Q: The target is the PUA-like domain-containing protein of ribosomal RNA small subunit methyltransferase E from a Pelagibacterales bacterium, and the binder is a nanobody.

Target sequence: MSNIRLFFEKSLSLNLNSTLDKSQSHYLSKVMRINIGKSFSLFNQSGEWEAKVENIDKGIVEFLVIKKLRSANREKEIWLAFAPIN

Starting design: QVQLVEYGGGSVQAGGYLRLSCVASGSTSSIFSMGWYRQAPGKERELVASITSRGRTNYADSVKGRFTISRDNAKNTVYLQMNSLKPEDTAVYYCAAHIRLSSGIEYWGQGTQVTVSS

Predicted structure:
Amino acid sequence: MSNIRLFFEKSLSLNLNSTLDKSQSHYLSKVMRINIGKSFSLFNQSGEWEAKVENIDKGIVEFLVIKKLRSANREKEIWLAFAPIN
Amino acid sequence: QVQLVEYGGGSVQAGGYLRLSCVASGSTSSIFSMGWYRQAPGKERELVASITSRGRTNYADSVKGRFTISRDNAKNTVYLQMNSLKPEDTAVYYCAAHIRLSSGIEYWGQGTQVTVSS
């Protein structure tokens, strides 16, 4: 399966439960058709993390961070080279 | 906006217990999850326990079986019961909240010191 990677601006940590916003939730649930129990990755300045879809409620993805995949050094270099305009 | 205030920190001998509380105020209906983080000197901040608005709990391996997170919806308060405390649990404990529908929006309390002496 391809590993879906999404930017998550704020803090990521092992065992974090949070939600995606409406647009990221739509992308994951409708465009990529991810199911409950499947994994995707989140990245920011702290590195890349594996998250599991815990629930999809009214189109909003709820997730749990289950492990750290990569260090911040590698993600910072990639982010700076290809960062979206915000 | 959400404001978080921690209570219940202090000093205790190893094997003892403490109960932390985190009182949320402001726009609390938007909170999806609340949790407790801790940070010891020279260490990275780590999530020790979290609870979602649906009541689902998660714990760091280092505290499983010793710490229990719970919530009182009527008081907008989340508790961390800390039993069988060890010197390694010494840290500043922070309450944090994550907002539904807003990737990365989070609120933090000021922190409360927990010190466990051997």

How does the nanobody sit?

A: It lies across the target's strands and a neighboring loop. Numbering runs sequentially along each chain, without an antibody scheme. The binder's CDR1 covers the strand around target Asn17, arginines from CDR2 and CDR3 meet acidic target Glu54, Asp57 and Glu62, and CDR3 also reaches the loop bearing target Lys10 and Ser11. All structures and binding outcomes here are computed, and none has been measured.

Q: Compare Asn58Leu, in CDR2, with the starting design: which is predicted to bind more tightly?

A: The starting design, by far. Binder Asn58 hydrogen-bonds to target Asn17 and rests against Leu64. Leucine has no polar side-chain group to offer, which may matter, but the variant's placement is too uncertain to show the cause.

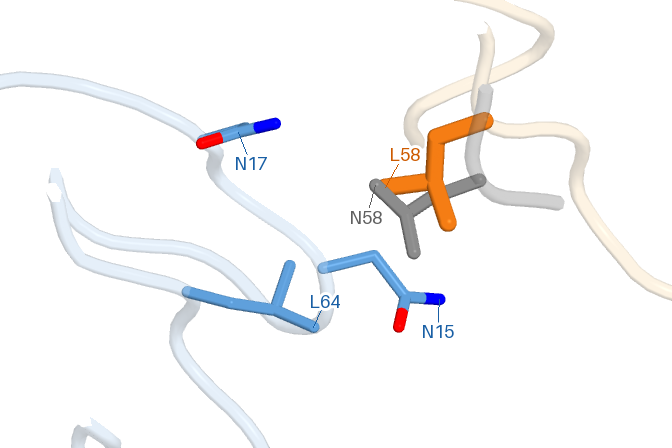
Asn58Leu near target Asn15, Asn17 and Leu64, with the old side chain gray, the new one orange and target residues blue. Dashes in these pictures mark polar contacts in a single prediction; the text counts only contacts that most of the models share.

Q: I'm worried Glu106Tyr, in CDR3, might wreck binding. Should I be?

A: Yes, binding is predicted to worsen. Binder Glu106 lies against target Lys10 and hydrogen-bonds to Ser11, including its backbone. A bulky, neutral ring plausibly suits this polar loop less well, though the variant has no reliable pose.

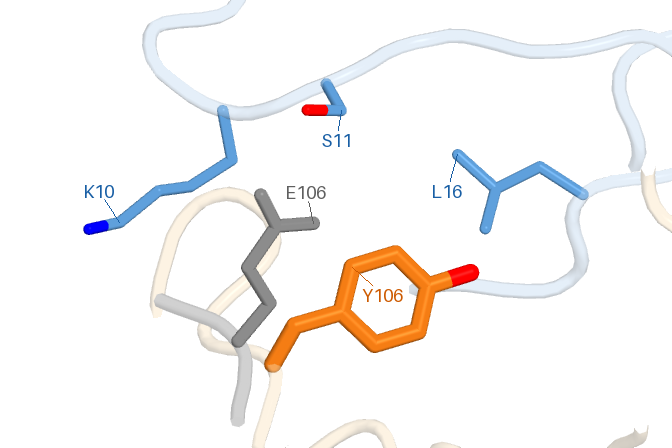
Glu106Tyr near target Lys10, Ser11 and Leu16.

Q: Judge Leu101Gly, also in CDR3: does predicted binding drop?

A: No, it climbs, and this becomes the working design. Binder Leu101 touches target Ile60 and makes a backbone hydrogen bond to Thr19. Glycine keeps only the hydrogen bond. Its small size or flexibility may help the loop settle against the strand.

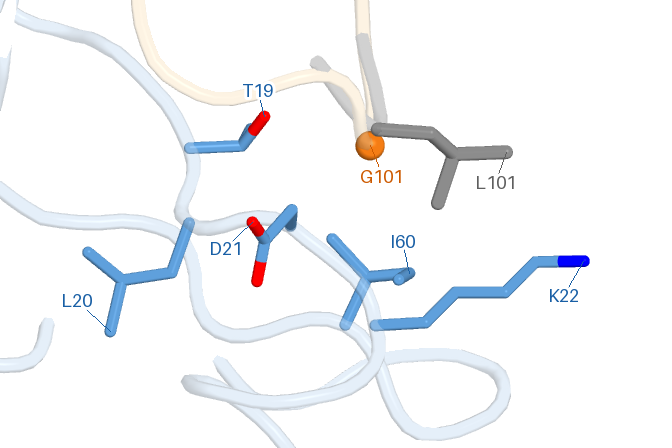
Leu101Gly near target Thr19, Asp21 and Ile60.

Q: Which should bind more tightly, the working design or a Phe32Asp variant in CDR1?

A: The working design, by a wide predicted margin. Binder Phe32 spreads over target Asn17, Ser18, Thr19 and Glu62. Aspartate retains only Thr19 and brings a negative charge close to Glu62. Binder Ser50 gains hydrogen bonds to target Asn15 and Asn17, but these apparently cannot make up for the missing ring.

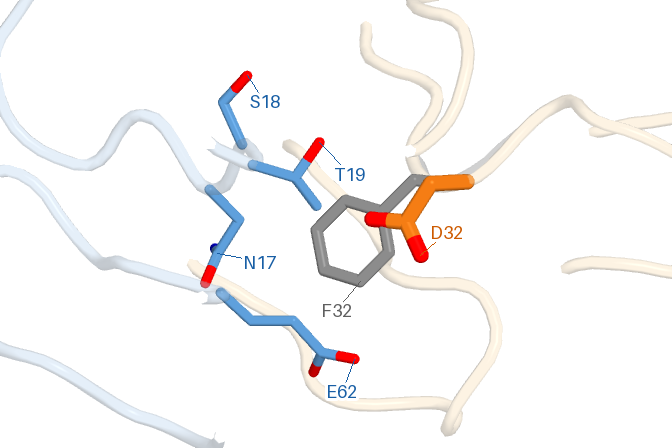
Phe32Asp near target Asn17, Ser18, Thr19 and Glu62.

Q: Should I worry about Glu106Gly?

A: Yes, predicted binding falls sharply. The glutamate touches target Lys10 and Ser11 and hydrogen-bonds to the latter, while glycine makes no lasting contact. Binder Ser103 also leaves target Asp21. CDR3 seems to lose an anchor that new contacts from its Arg100 and Ser102 do not replace.

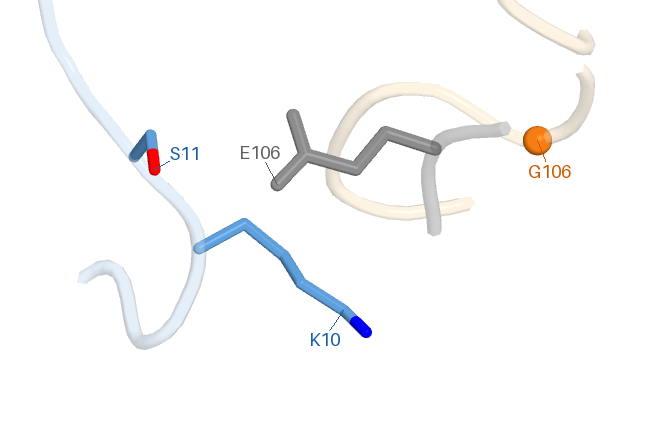
Glu106Gly near target Lys10 and Ser11.

Q: Does predicted binding drop with Ile105Val, in CDR3?

A: No, it rises, so Val105 joins Gly101 in the working design. Valine is one carbon shorter than isoleucine, and either one only grazes target Lys10. The contacts do not explain the gain.

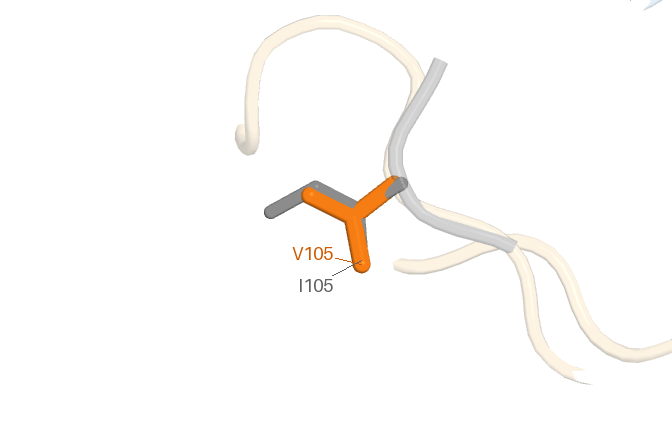
Ile105Val, with no target residue close enough to be drawn.

Q: Compare Gly104Asp, next door, with the working design: which binds more tightly?

A: Neither; they look equivalent in the predictions, and the substitution is not kept. Binder Gly104 just brushes target Phe8 and Lys10. Aspartate lies against target Glu9, bringing like charges together, while binder His98 gains contact with Phe8 and a hydrogen bond to Ser18. These effects may cancel.

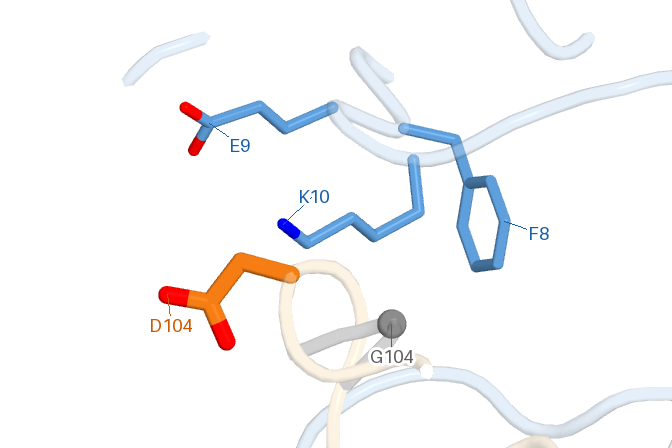
Gly104Asp near target Phe8, Glu9 and Lys10.

Q: Is Phe32Asp a concern now that Val105 is in place?

A: Yes, binding is predicted to be far weaker. The ring's broad contact again shrinks to target Thr19 alone. No close approach to the charge of target Glu62 appears this time, so lost surface is the likelier common cause.

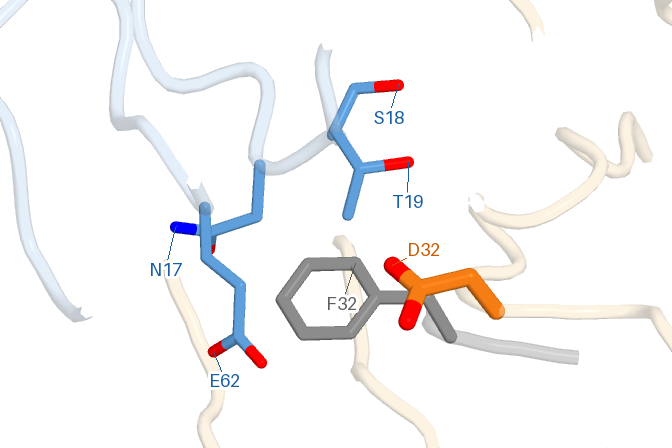
Phe32Asp beside target Asn17, Ser18, Thr19 and Glu62.

Q: Judge Glu106Ser: does predicted binding drop?

A: Yes, steeply. Serine can form hydrogen bonds, but it holds neither target Lys10 nor Ser11, probably lacking glutamate's reach and charge. Further away, binder Ser33 loses its bond to the backbone of target Asn17, and framework Leu47 comes off target Asn15 and Leu16.

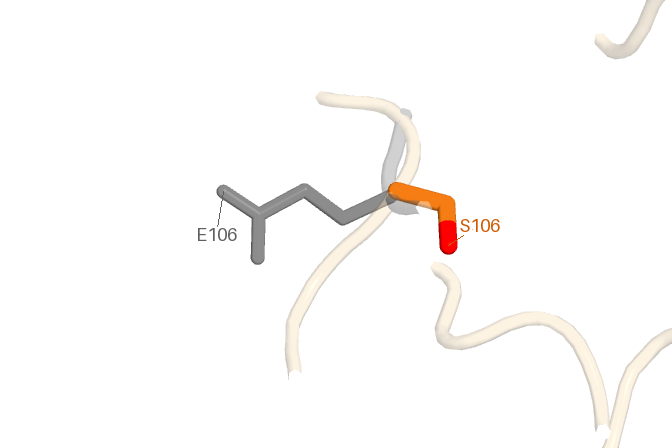
Glu106Ser, with the old binder laid onto the new pose and no target residue close enough to be drawn.

Q: How does Ile99Gly, in CDR3, compare with the working design?

A: The working design is predicted to bind much more tightly. Binder Ile99 only skims target Thr19, and glycine actually gains a backbone hydrogen bond to Lys10. However, binder Arg100 loses its salt bridge and hydrogen bond to target Asp57, and binder Tyr59 loses its bond to Asn15. The branched side chain may hold CDR3 in a shape that aims Arg100 at its partners.

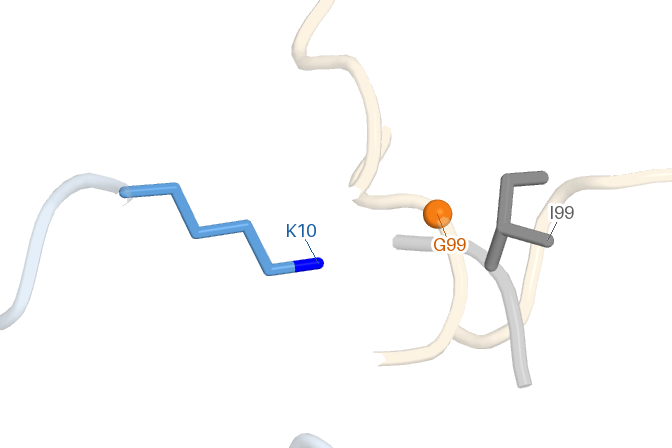
Ile99Gly near target Lys10.

Q: Might Arg100His harm binding?

A: Yes, a large loss is predicted. Binder Arg100 forms salt bridges with target Asp57 and Glu62, hydrogen-bonds to the Asp57 backbone and touches Ile60. Histidine still contacts these residues and hydrogen-bonds to Glu62, but the salt bridges vanish, and binder Ser33 and Leu47 lose contacts too. A short, mostly neutral side chain seems a poor match for this acidic patch.

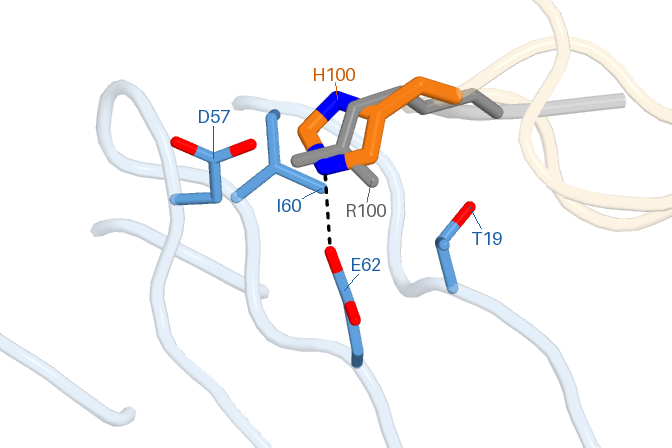
Arg100His near target Asp57, Ile60 and Glu62.

Q: Does Asn58Leu lower predicted binding on the present working design?

A: Yes, greatly. Here the asparagine's contact is its hydrogen bond to target Asn17, which leucine cannot make. The variant again cannot be placed with confidence, so whether that bond is the reason stays open.

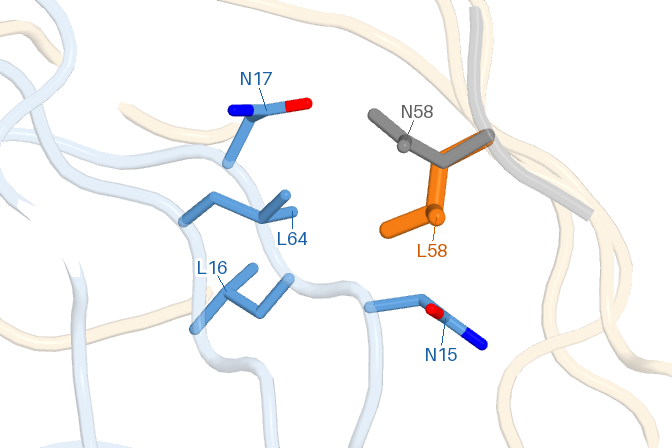
Asn58Leu near target Asn15, Leu16, Asn17 and Leu64, with the variant laid onto the earlier design's pose.

Q: Between Phe32Ser and the working design, which binds more tightly?

A: The predictions strongly favor the working design. Serine gives up the ring's coverage of target Asn17, Ser18 and Glu62 and scarcely reaches Thr19. Since a neutral residue suffers as aspartate does, the position probably needs a broad side chain.

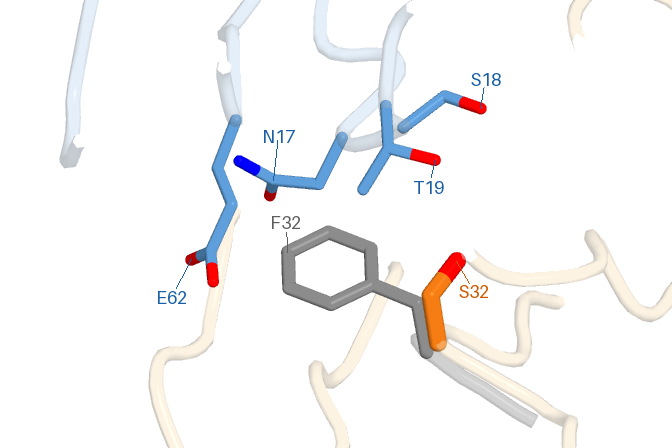
Phe32Ser near target Asn17, Ser18, Thr19 and Glu62.

Q: I'm uneasy about Gly101Lys. Should I be?

A: Yes, binding is expected to weaken. Lysine keeps the backbone hydrogen bond to target Thr19 and adds contact with Ile60, just as the original leucine does. Both trail glycine, suggesting that room or backbone freedom counts for more here than touching Ile60.

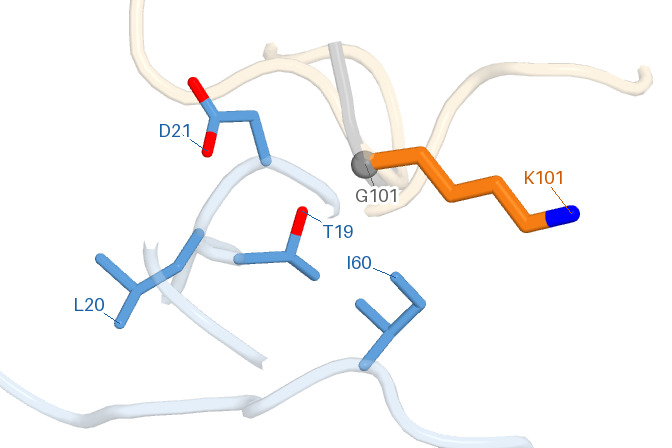
Gly101Lys near target Thr19, Asp21 and Ile60.

Q: Judge Glu106Met: does predicted binding drop?

A: Yes, heavily. Methionine has roughly glutamate's length but no carboxylate to accept a hydrogen bond from target Ser11 or complement Lys10. Its pose is uncertain, but taken with tyrosine, glycine and serine, it suggests that the position needs both reach and an acidic tip.

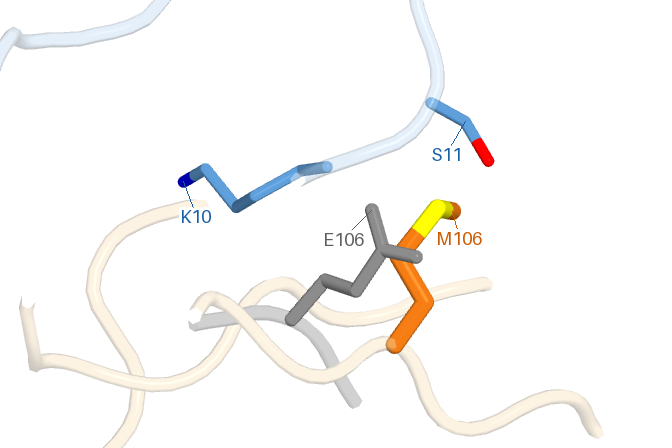
Glu106Met near target Lys10 and Ser11.

Q: Compare Ser33Phe, in CDR1, with the working design: which is predicted to bind more tightly?

A: The Ser33Phe variant, which becomes the working design. Binder Ser33 touches target Asn17 and hydrogen-bonds to its backbone. Phenylalanine instead rests on target Leu16, a hydrophobic pairing that likely drives the gain. Binder His98 also picks up target Phe8 and Lys10, and binder Arg54 adds contact with Glu62. Binder Phe32 and Asn58 both let go of target Asn17, so the Asn58 hydrogen bond is dispensable, at least here.

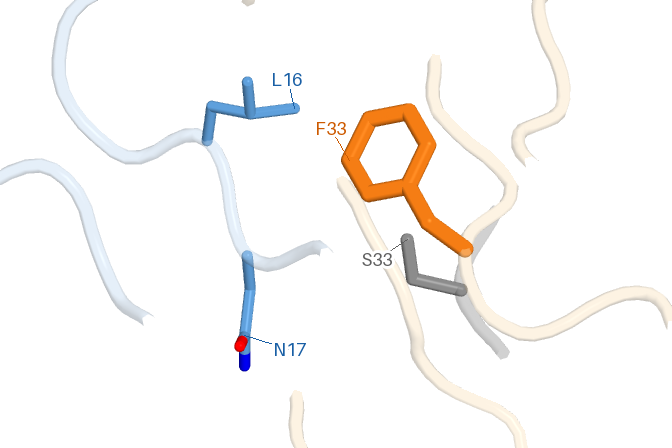
Ser33Phe near target Leu16 and Asn17.

Q: Could Tyr59Phe, in CDR2, spoil binding?

A: No, it seems to leave predicted binding alone, and tyrosine stays. This position hydrogen-bonds to target Asn15 through its own backbone, so removing the ring's hydroxyl leaves the bond intact.

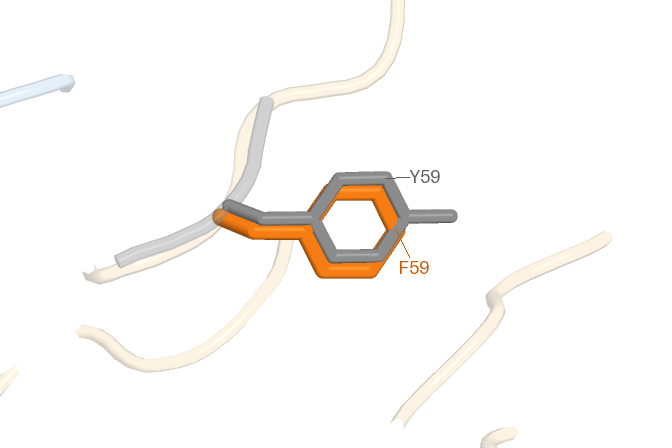
Tyr59Phe, with no target residue close enough to be drawn.

Q: Does predicted binding fall with Thr52Ser, also in CDR2?

A: Yes, a long way. Binder Thr52 sits against target Asn17, whereas serine, one methyl group smaller, keeps no consistent contact. Binder His98 also loses target Phe8 and Lys10, and binder Glu106 sits less snugly against Ser11. The methyl may help seat the wider interface.

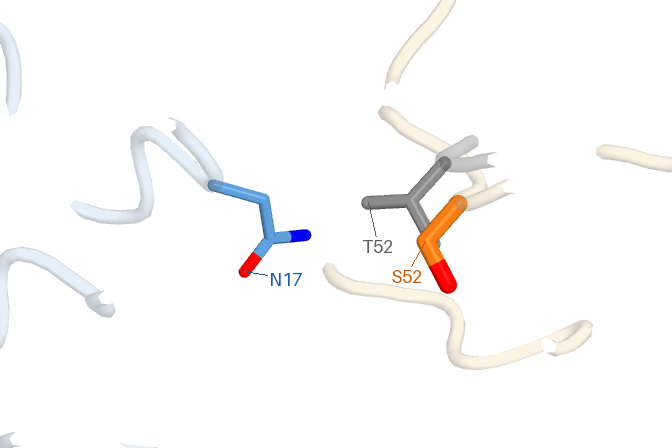
Thr52Ser near target Asn17.

Q: Which binds more tightly, Ser29Asp in CDR1 or the working design?

A: Neither is predicted to have the edge, so serine stays. Neither side chain engages the target, which probably explains why the added charge is tolerated. Binder Leu47 loses contact with target Asn15 at no evident cost.

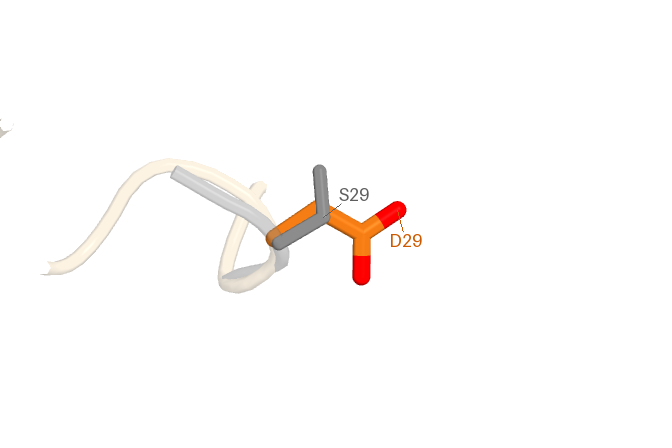
Ser29Asp, with no target residue close enough to be drawn.

Q: Which design comes out best overall?

A: The one carrying Ser33Phe + Leu101Gly + Ile105Val. It is predicted to bind far better than the starting design, and its interface is modelled with confidence.

Final design: QVQLVEYGGGSVQAGGYLRLSCVASGSTSSIFFMGWYRQAPGKERELVASITSRGRTNYADSVKGRFTISRDNAKNTVYLQMNSLKPEDTAVYYCAAHIRGSSGVEYWGQGTQVTVSS

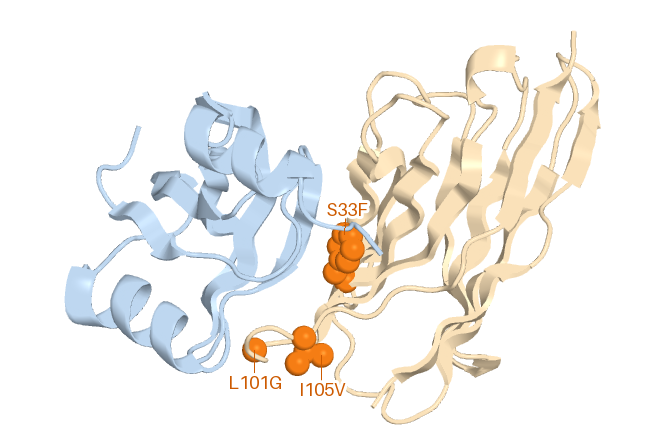
The whole final complex, with the target pale blue, the binder pale orange and side chains that differ from the start as orange spheres.

Q: What does this target want from a binder?

A: The predictions favor broad aromatic side chains over its strands, with binder Phe32 covering target Ser18, Thr19 and Glu62, and binder Phe33 on Leu16. Binder Thr52 is favored with its methyl group, against target Asn17.

They also favor long, positive side chains at the acidic patch. Binder Arg100 pairs with target Asp57 and Glu62, supported by binder Arg54 there and Arg56 at target Glu54, though of these arginines only Arg100 is tested by substitution. At the target's Lys10 and Ser11 loop, glutamate at binder position 106 leads every alternative tried.

Within CDR3, the predicted preferences are glycine at 101, bonding to target Thr19 through its backbone, isoleucine over glycine at 99, and valine over isoleucine at 105. Binder positions 29, 59 and 104 tolerate the substitutions tried. The predictions argue against small or acidic residues at binder position 32, leucine at 58, long side chains at 101, and giving up the charge at 100 or 106.